A leucine sits in a loop between a proline and a threonine, a conspicuously greasy side chain in a mostly polar stretch of sequence. It belongs to the target, a copper resistance CopC family protein from Rhodobacterales, of which this sequence may be just one domain: MLKPLRRRTALLALAFCLAVPAFAHSKKEASSPADGATLSAAPEVITLTFDKPTTVTSIRLTGSDGTDHEVERRSPLTPATTFEATPAAIPAGSYIIEWRGLAEDGHPLQGTVSFSIQ

The binder was a nanobody (VHH), and it started as: EVQLVESGGGLVQPGGSLRLSCAASGGTVRTEVWGWFRQAPGKEREFVAAILPSKGETAYADSVKGRFTISADNSKNTAYLQMNSLKPEDTAVYYCAKFTDDDGDDWGQGTLVTVSS

A model of the two together, with the target as the first chain:
């Protein structure tokens, strides 16, 4: 029975990743409702999750008919990776959450979350 | 259109105090959040303090906690930054910002604070 000895010399081409110590801008990682979600009931909480501490400075909930709905922030102004707010009781329909925030270094960021309720 | 004017900067000795003001004119009356930021020479702009006037909530950078106090007077559309126990490291151009429900995130022109003996 021959047992071949095999040396694996893998030349790893070092992928040239310049690890520049750049300012890591915050970005939204996730939301509840998820972007594009279809829900069976009005959400009790809006949650935004960020990869780094972020201060959410404004949040707005708008129906597709242009109606602004009240959103009460739960979270304090202290930068955090999770932001929570309590929306008004909203009927079935299509909605957009518009949010704005600040990274720890003061860089602005913003985004939207779309969802619907059946 | 909203315009923001910072004032109160100047030269002060270490351990001294300054009070910055930020007056807003024009635009929407309701402000959700006021913020103060600073930029030292050769550095990026950094957060200093914020206030949510509707609830009286404040937030501070760790480097200024206990020394700086943000306040706001919505009837005057003005925010303030009381700076006590100033250090040379506080030397920077200080900017105020006003954040609203609208797309009106506005910045002032800045006021220079120099802390030097």
């Amino acid at each position: 029975m021959l047992k071949p000895l095999r040396r694996r010399t893998a030349l790893l081409a070092l992928a040239f990743c310049l690890a520049v110590p750049a300012f890591a801008h915050s970005k939204k990682e996730a939301s509840s409702p998820a972007d594009g979600a279809t829900l069976s009931a009005a959400p009790e909480v809006i949650t935004l999750t960020f990869d780094k501490p972020t201060t959410v400075t404004s949040i707005r909930l708008t129906g597709s008919d242009g109606t602004d709905h009240e959103v009460e922030r739960r979270s304090p102004l202290t930068p955090a990776t999770t932001f929570e707010a309590t929306p008004a009781a909203i009927p079935a329909g299509s909605y957009i959450i518009e949010w704005r925030g600040l990274a720890e270094d003061g860089h602005p960021l913003q985004g939207t979350v779309s969802f619907s309720i059946q | 259109e909203v315009q923001l004017v910072e004032s109160g900067g100047g030269l002060v000795q270490p351990g001294g105090s300054l009070r910055l003001s930020c007056a807003a004119s024009g635009g929407t009356v309701r402000t959700e959040v006021w913020g103060w930021f600073r930029q030292a020479p050769g550095k990026e702009r950094e957060f200093v303090a914020a206030i949510l006037p509707s609830k009286g909530e404040t937030a501070y950078a760790d480097s200024v906690k206990g020394r700086f106090t943000i306040s706001a007077d919505n009837s005057k559309n003005t925010a303030y930054l009381q700076m006590n126990s100033l250090k040379p490291e506080d030397t920077a151009v200080y900017y105020c910002a006003k954040f609203t429900d609208d797309d009106g995130d506005d910045w002032g022109q800045g006021t220079l604070v120099t802390v030097s003996s």

All structures and outcomes here were computed, and none was checked by experiment. Residues are numbered sequentially along each chain, not by an antibody scheme, and every mutation is in the binder.

The first variant combined p.Gly56Asn in CDR2 with p.Asp102Trp in CDR3, and it scored above the starting design. The start had no convincing placement on the target, whereas Trp102 now formed a backbone hydrogen bond to target Arg100. Asn56 found no consistent partner. That suggests the tryptophan mattered more, although a backbone bond does not explain a preference for an indole ring. Both mutations were carried forward in the running best.

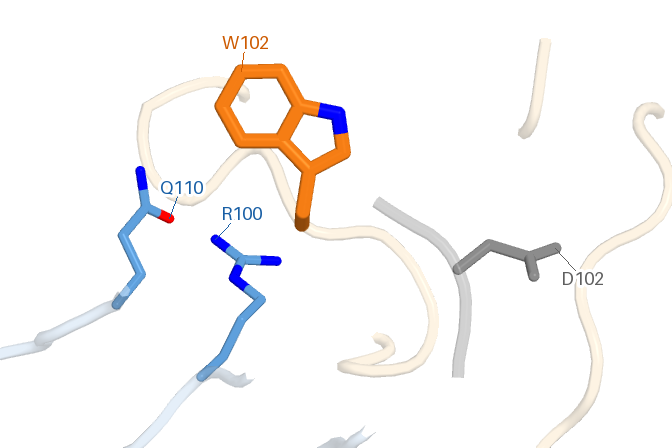
The p.Asp102Trp site, with the old binder laid onto the new pose, shows the old side chain in gray, the new in orange, and target Arg100 and Gln110 in blue. These views use one predicted model apiece and draw its polar contacts as dashes; the discussion ignores those that don't recur across predictions.

Next came p.Leu52Arg in CDR2 with the reversion p.Trp102Asp, and the predicted effect was negative. Leu52 had rested against target Arg73 and Leu77, the loop leucine, while Trp102 had bonded to target Arg100. The variant could not be placed reliably. An arginine facing another arginine is a plausible cause, but so is the loss of the tryptophan.

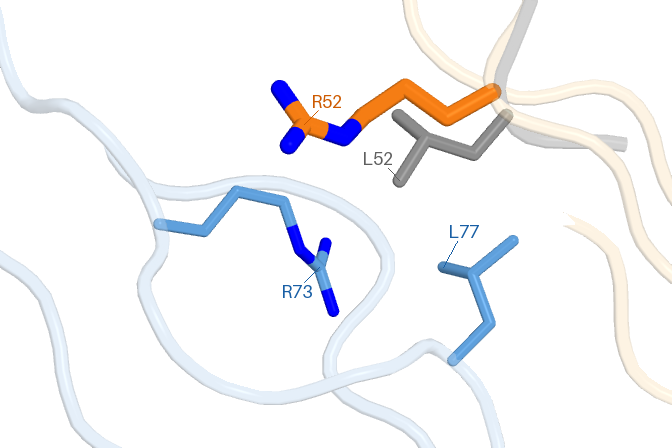
The p.Leu52Arg mutation is shown beside target Arg73 and Leu77.

Pairing p.Val33Tyr in CDR1 with p.Asp101Leu in CDR3 gave a variant that ranked worse than the running best. Val33 had packed against target Thr57 and Leu77, and Asp101 had no regular contact. With no dependable pose afterward, the cost could not be assigned to either the larger ring or the lost charge.

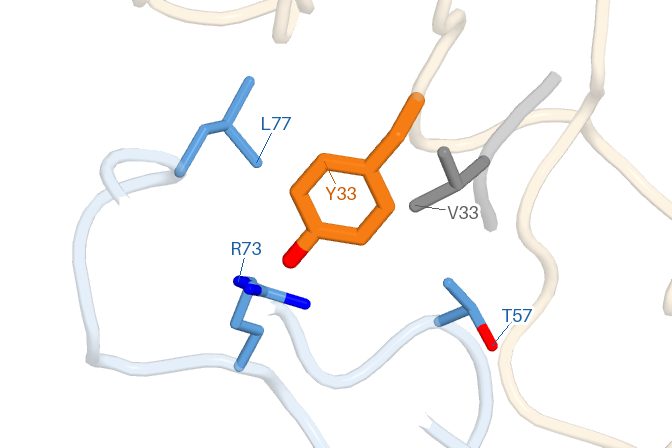
Target Thr57, Arg73 and Leu77 are drawn around p.Val33Tyr.

The variant carrying p.Ile51Val and p.Phe99Trp underperformed in silico. Ile51 in CDR2 had only grazed target Leu77, but Phe99 in CDR3 had lain against target Thr57 and Leu102 and made a backbone hydrogen bond to Ser58. The binding mode became uncertain. Perhaps the bulkier indole fitted poorly in this particular arrangement, or the shorter valine changed how CDR2 was supported.

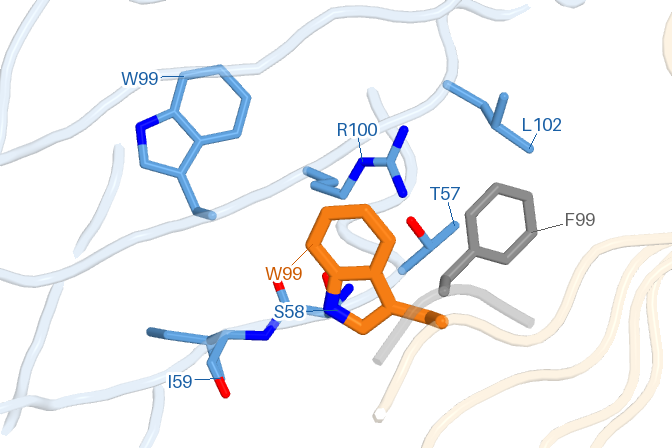
Overlaid on the earlier pose, p.Phe99Trp appears with target Thr57, Ser58, Arg100 and Leu102.

With p.Leu52Trp, p.Phe99Thr, p.Thr100Gln and p.Gly104Trp together, the design scored far below the running best. Leu52 and Phe99 had both supplied hydrophobic packing, while Thr100 had brushed target Ser58 and Gly104 had brushed target Arg100 and Gln110. No clear pose survived. Enlarging one packing residue, shrinking another and replacing a flexible glycine probably reshaped the binding surface too much.

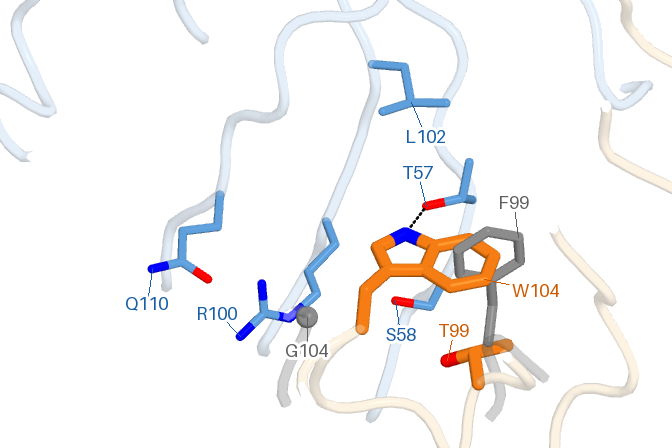
The p.Phe99Thr and p.Gly104Trp mutations are shown with target Thr57, Ser58, Arg100, Leu102 and Gln110.

A combination of p.Ile51Val, p.Leu52Pro and p.Thr100Trp was less likely to bind, by the model. Of the original residues, only Leu52 had made substantial contact, with target Arg73 and Leu77. Proline restricts the backbone and lacks an amide hydrogen, so it may have distorted CDR2, though there was no trustworthy complex in which to check.

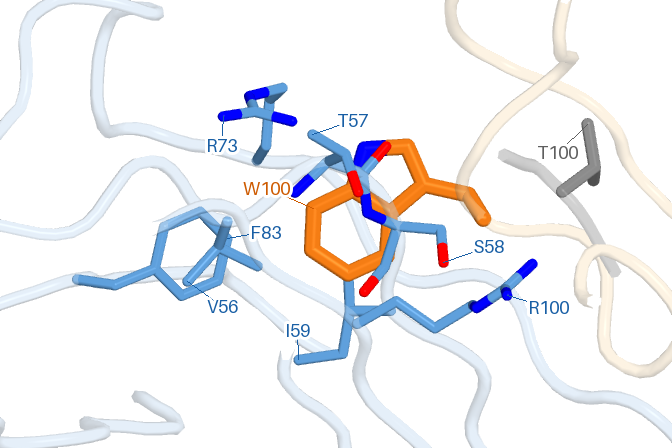
On the earlier pose, p.Thr100Trp is drawn with target residues including Thr57, Ser58 and Arg100.

Introducing p.Arg30Tyr in CDR1 with p.Glu57Leu and p.Thr58Gly in CDR2 had a negative predicted effect. Binder Glu57 had lain along target Pro76 and Leu77 and hydrogen bonded to the Leu77 backbone. Arg30 had been in marginal contact with target Asp68, as had binder Thr58 with target Leu77. The variant had no settled placement, possibly because it gave up that bond while glycine loosened the chain next door.

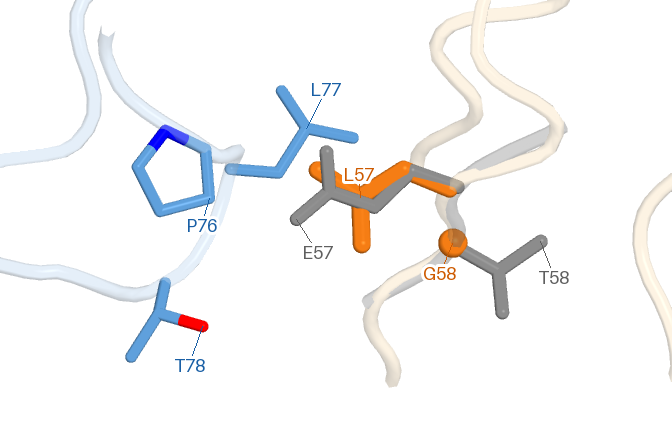
The p.Glu57Leu and p.Thr58Gly mutations are overlaid on the earlier pose by target Pro76, Leu77 and Thr78.

The CDR2 pair p.Glu57Arg and p.Ala59Tyr ranked far worse. Glu57 had held the target loop at Pro76 and Leu77, with Ala59 just reaching Leu77, and afterward no reliable pose was found. An arginine side chain cannot accept a hydrogen bond as glutamate does, and tyrosine needs much more room than alanine. Either could have disturbed the fit around the loop.

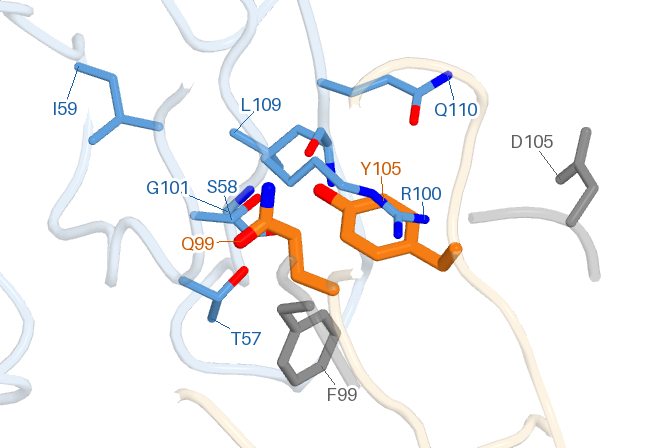
Target Pro76, Leu77 and Thr78 accompany p.Ala59Tyr and p.Glu57Arg, laid onto the earlier pose.

Another variant brought together p.Ala50Glu, p.Phe99Gln, p.Asp101Ser and p.Asp105Tyr, and it underperformed in silico by a wide margin. Ala50 in CDR2 had sat at the edge of target Leu77, binder Asp105 had skimmed target Arg100, and Asp101 had no lasting contact. The pose became indeterminate. Putting a charge beside a leucine while removing the Phe99 ring from target Thr57 and Leu102 may have been costly on both fronts.

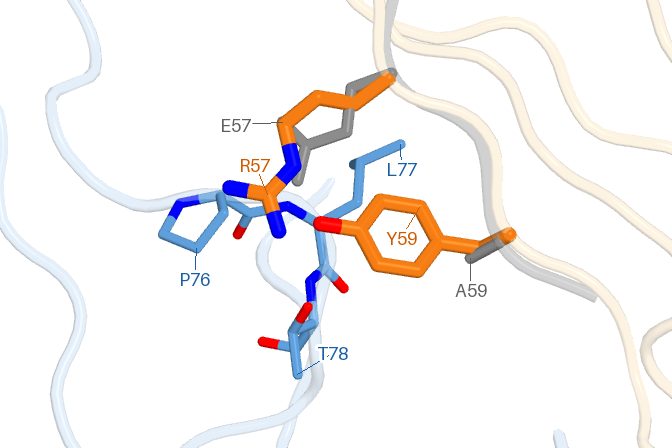
In the earlier pose, p.Phe99Gln and p.Asp105Tyr are shown with target Thr57, Ser58, Arg100 and Gln110.

The set p.Ala50Thr, p.Ile51Val, p.Leu52Val and p.Phe99Leu scored below the running best. Positions 50 to 52 had all bordered target Leu77, and Phe99 had covered target Thr57 and Leu102. Although the chemistry stayed broadly similar, the variant could not be docked with confidence, which hints that shape and reach mattered as well as hydrophobicity.

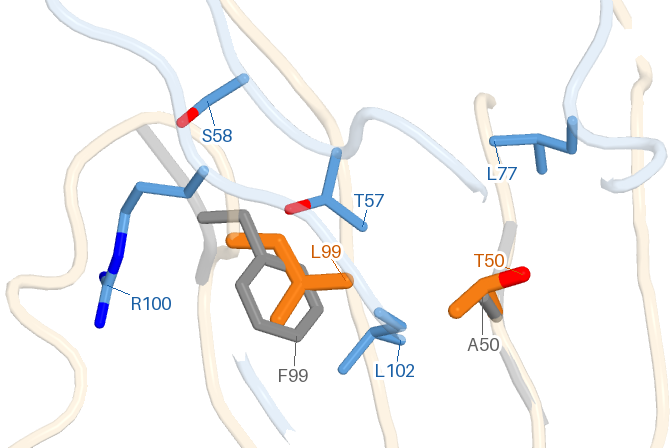
The p.Phe99Leu and p.Ala50Thr mutations are superposed on the earlier pose with target Thr57, Leu77 and Leu102.

For p.Ala50Ser, p.Ile51Ala, p.Lys55Gln and p.Phe99Leu, the predicted effect was negative. Lys55 in CDR2 had donated a hydrogen bond to the backbone of target Arg73. That residue, the Phe99 ring and the light contacts of positions 50 and 51 with target Leu77 all changed at once, and no firm pose remained to show which mattered.

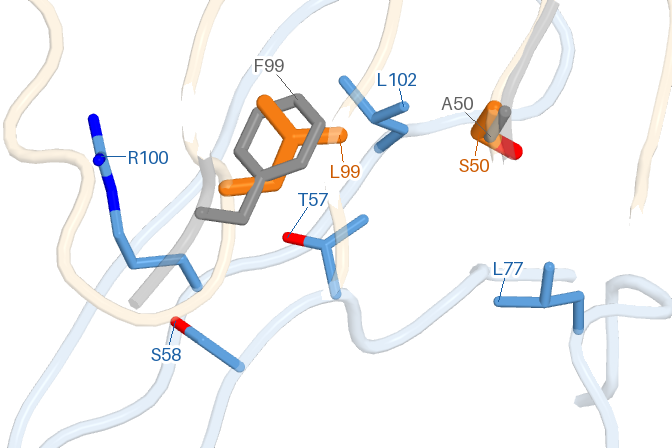
Target Thr57, Leu77 and Leu102 are drawn with p.Phe99Leu and p.Ala50Ser on the earlier pose.

The variant with p.Val33Tyr, p.Ala50Asn, p.Glu57Met and p.Asp103Gly outperformed the running best in silico. Tyr33 spread over target Thr55, Thr57 and Leu102, where valine had met Thr57 and Leu77. Asn50 both packed against target Leu77 and hydrogen bonded to its backbone, a role suited to a short, neutral amide. Met57 lost the glutamate's hydrogen bond but lay against target Arg73, Pro76 and Leu77. Gly103 kept only a faint contact with target Arg100.

The pose also shifted, bringing framework Phe37 onto target Glu104, Asp105 and Gly106. In exchange, binder Phe47 left target Leu102, Lys55 lost its bond to target Arg73, and Phe99 left target Thr57. No single mutation can take the credit, and Tyr33 had earlier been part of a losing pair. This became the running best.

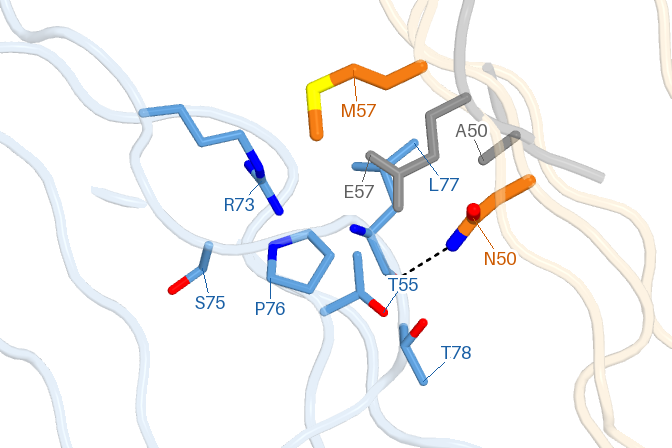
The p.Glu57Met and p.Ala50Asn mutations are shown with target Thr55, Arg73, Pro76 and Leu77.

On that background, p.Met57Leu with p.Phe99Trp was more likely to bind, by the model. The pose moved again. Leu57 kept only target Leu77 among the methionine's partners, a natural pairing of aliphatic side chains. Trp99 lay against target Arg100, where phenylalanine had met Leu102, and an indole offers a broad face for an arginine. Both new residues had appeared in losing variants, so their value probably depended on the pose and the accompanying mutations. Both were kept.

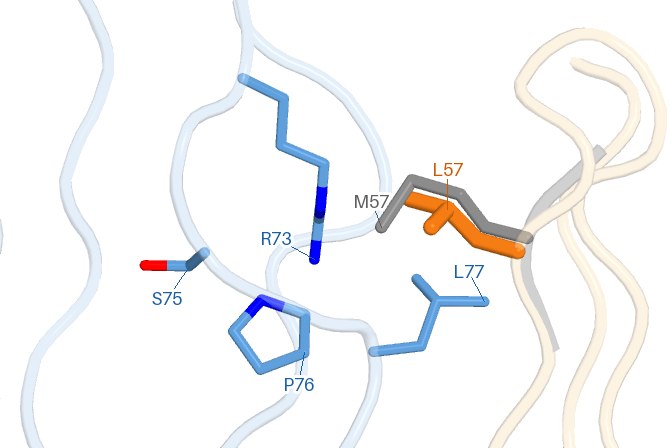
Target Arg73, Ser75, Pro76 and Leu77 are drawn around p.Met57Leu.

Then p.Thr31Asn, p.Trp99Ala and p.Thr100Asp were made together, and the variant ranked better. In CDR1, Thr31 had scarcely reached target Thr57 and Ser58, whereas Asn31 hydrogen bonded to the Thr57 backbone. Ala99 gave up the tryptophan's contact with target Arg100 and tucked against Thr57. Binder Asp100 had no persistent partner, where threonine had grazed target Arg100. A closer fit around Thr57 may have outweighed the lost ring, and this variant became the running best.

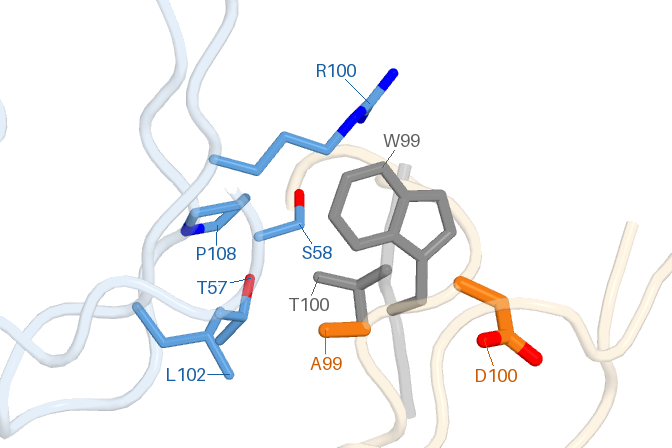
The p.Trp99Ala and p.Thr100Asp mutations appear with target Thr57, Ser58, Arg100, Leu102 and Pro108.

Adding p.Leu52Arg and p.Asp101Leu produced a design that scored far below the running best. Arg52 preserved the packing against target Leu77 but put its positive charge near target Arg73. Elsewhere, framework Glu44 came close to target Asp105, another pairing of like charges. Leu101, like the aspartate, had no stable contact. Repulsion is a reasonable explanation, though a hydrophobic residue left without a partner may have contributed.

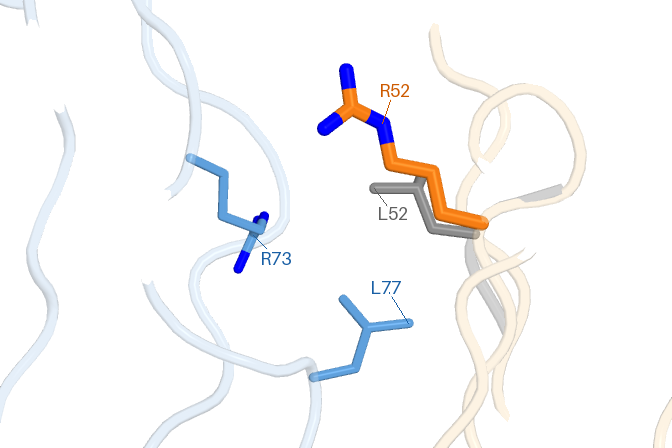
Target Arg73 and Leu77 are shown next to p.Leu52Arg.

Combining p.Leu52Arg and p.Asp101Leu with p.Asp105Val in CDR3 had a strongly negative predicted effect relative to the running best. Binder Asp105 had only skirted target His25 and His107. In a shifted pose, Val105 packed against target Leu102, Leu101 against target Ser58 and Trp102 against target Arg60, while Arg52 stayed on target Leu77. These added contacts do not explain the drop, but the mutations shared with the previous variant are the natural suspects.

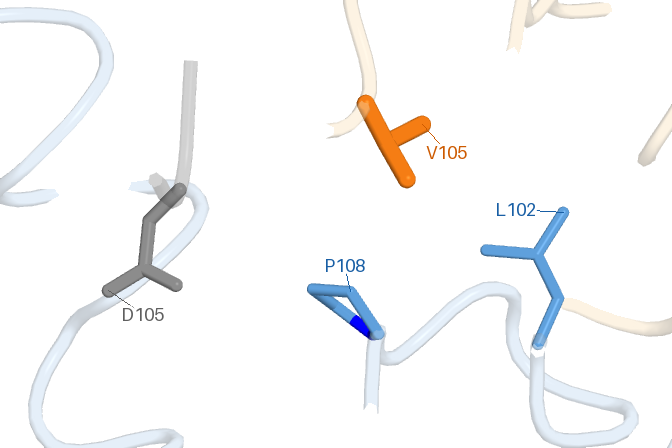
With the old binder laid onto the new pose, p.Asp105Val is shown beside target Leu102 and Pro108.

The best design overall was the one that introduced p.Thr31Asn, p.Trp99Ala and p.Thr100Asp. It ranked far better than the start and had a confidently predicted interface. Its sequence was: EVQLVESGGGLVQPGGSLRLSCAASGGTVRNEYWGWFRQAPGKEREFVANILPSKNLTAYADSVKGRFTISADNSKNTAYLQMNSLKPEDTAVYYCAKADDWGGDDWGQGTLVTVSS

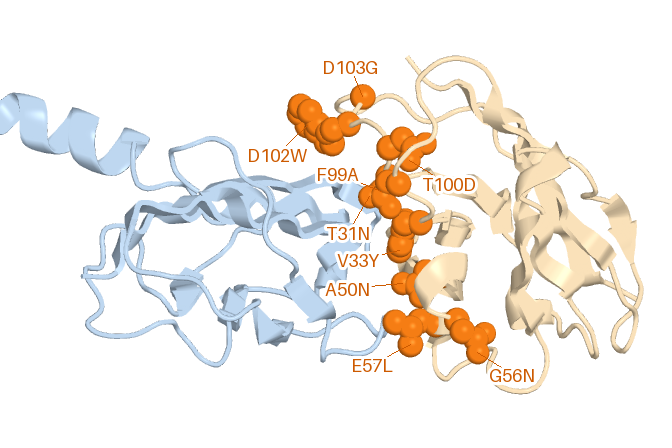
The whole final complex is shown with the target in pale blue, the binder in pale orange, and side chains that differ from the start as orange spheres.

For this target, the predictions favored surrounding Leu77 with compact CDR2 side chains: aliphatic Leu52, Leu57 and Ala59 for packing, and a neutral amide, Asn50, bonding to the Leu77 backbone and to target Thr55. On the neighboring strands, they favored an aromatic Tyr33 across target Thr55, Thr57 and Leu102, with Asn31 bonding to the Thr57 backbone and a small Ala99 alongside. The preferred size at position 99 appeared to depend on its surroundings.

The framework carried much of the remaining modeled interface, mostly through aromatic rings. Phe37 covered target Leu102 and Glu104 through Gly106, Phe47 met target Pro79 and Glu104 and paired backbones with the latter, Arg45 lay against target Asp105, and Trp107 against target Gly106.

The predictions disfavored every variant that replaced Leu52, notably with arginine near target Arg73, and every one that altered Ile51 or Asp101. Variants placing Glu50, or Arg57 with Tyr59, at positions bordering the target loop fared particularly poorly. Because mutations always came in groups, these are patterns to be wary of rather than isolated effects.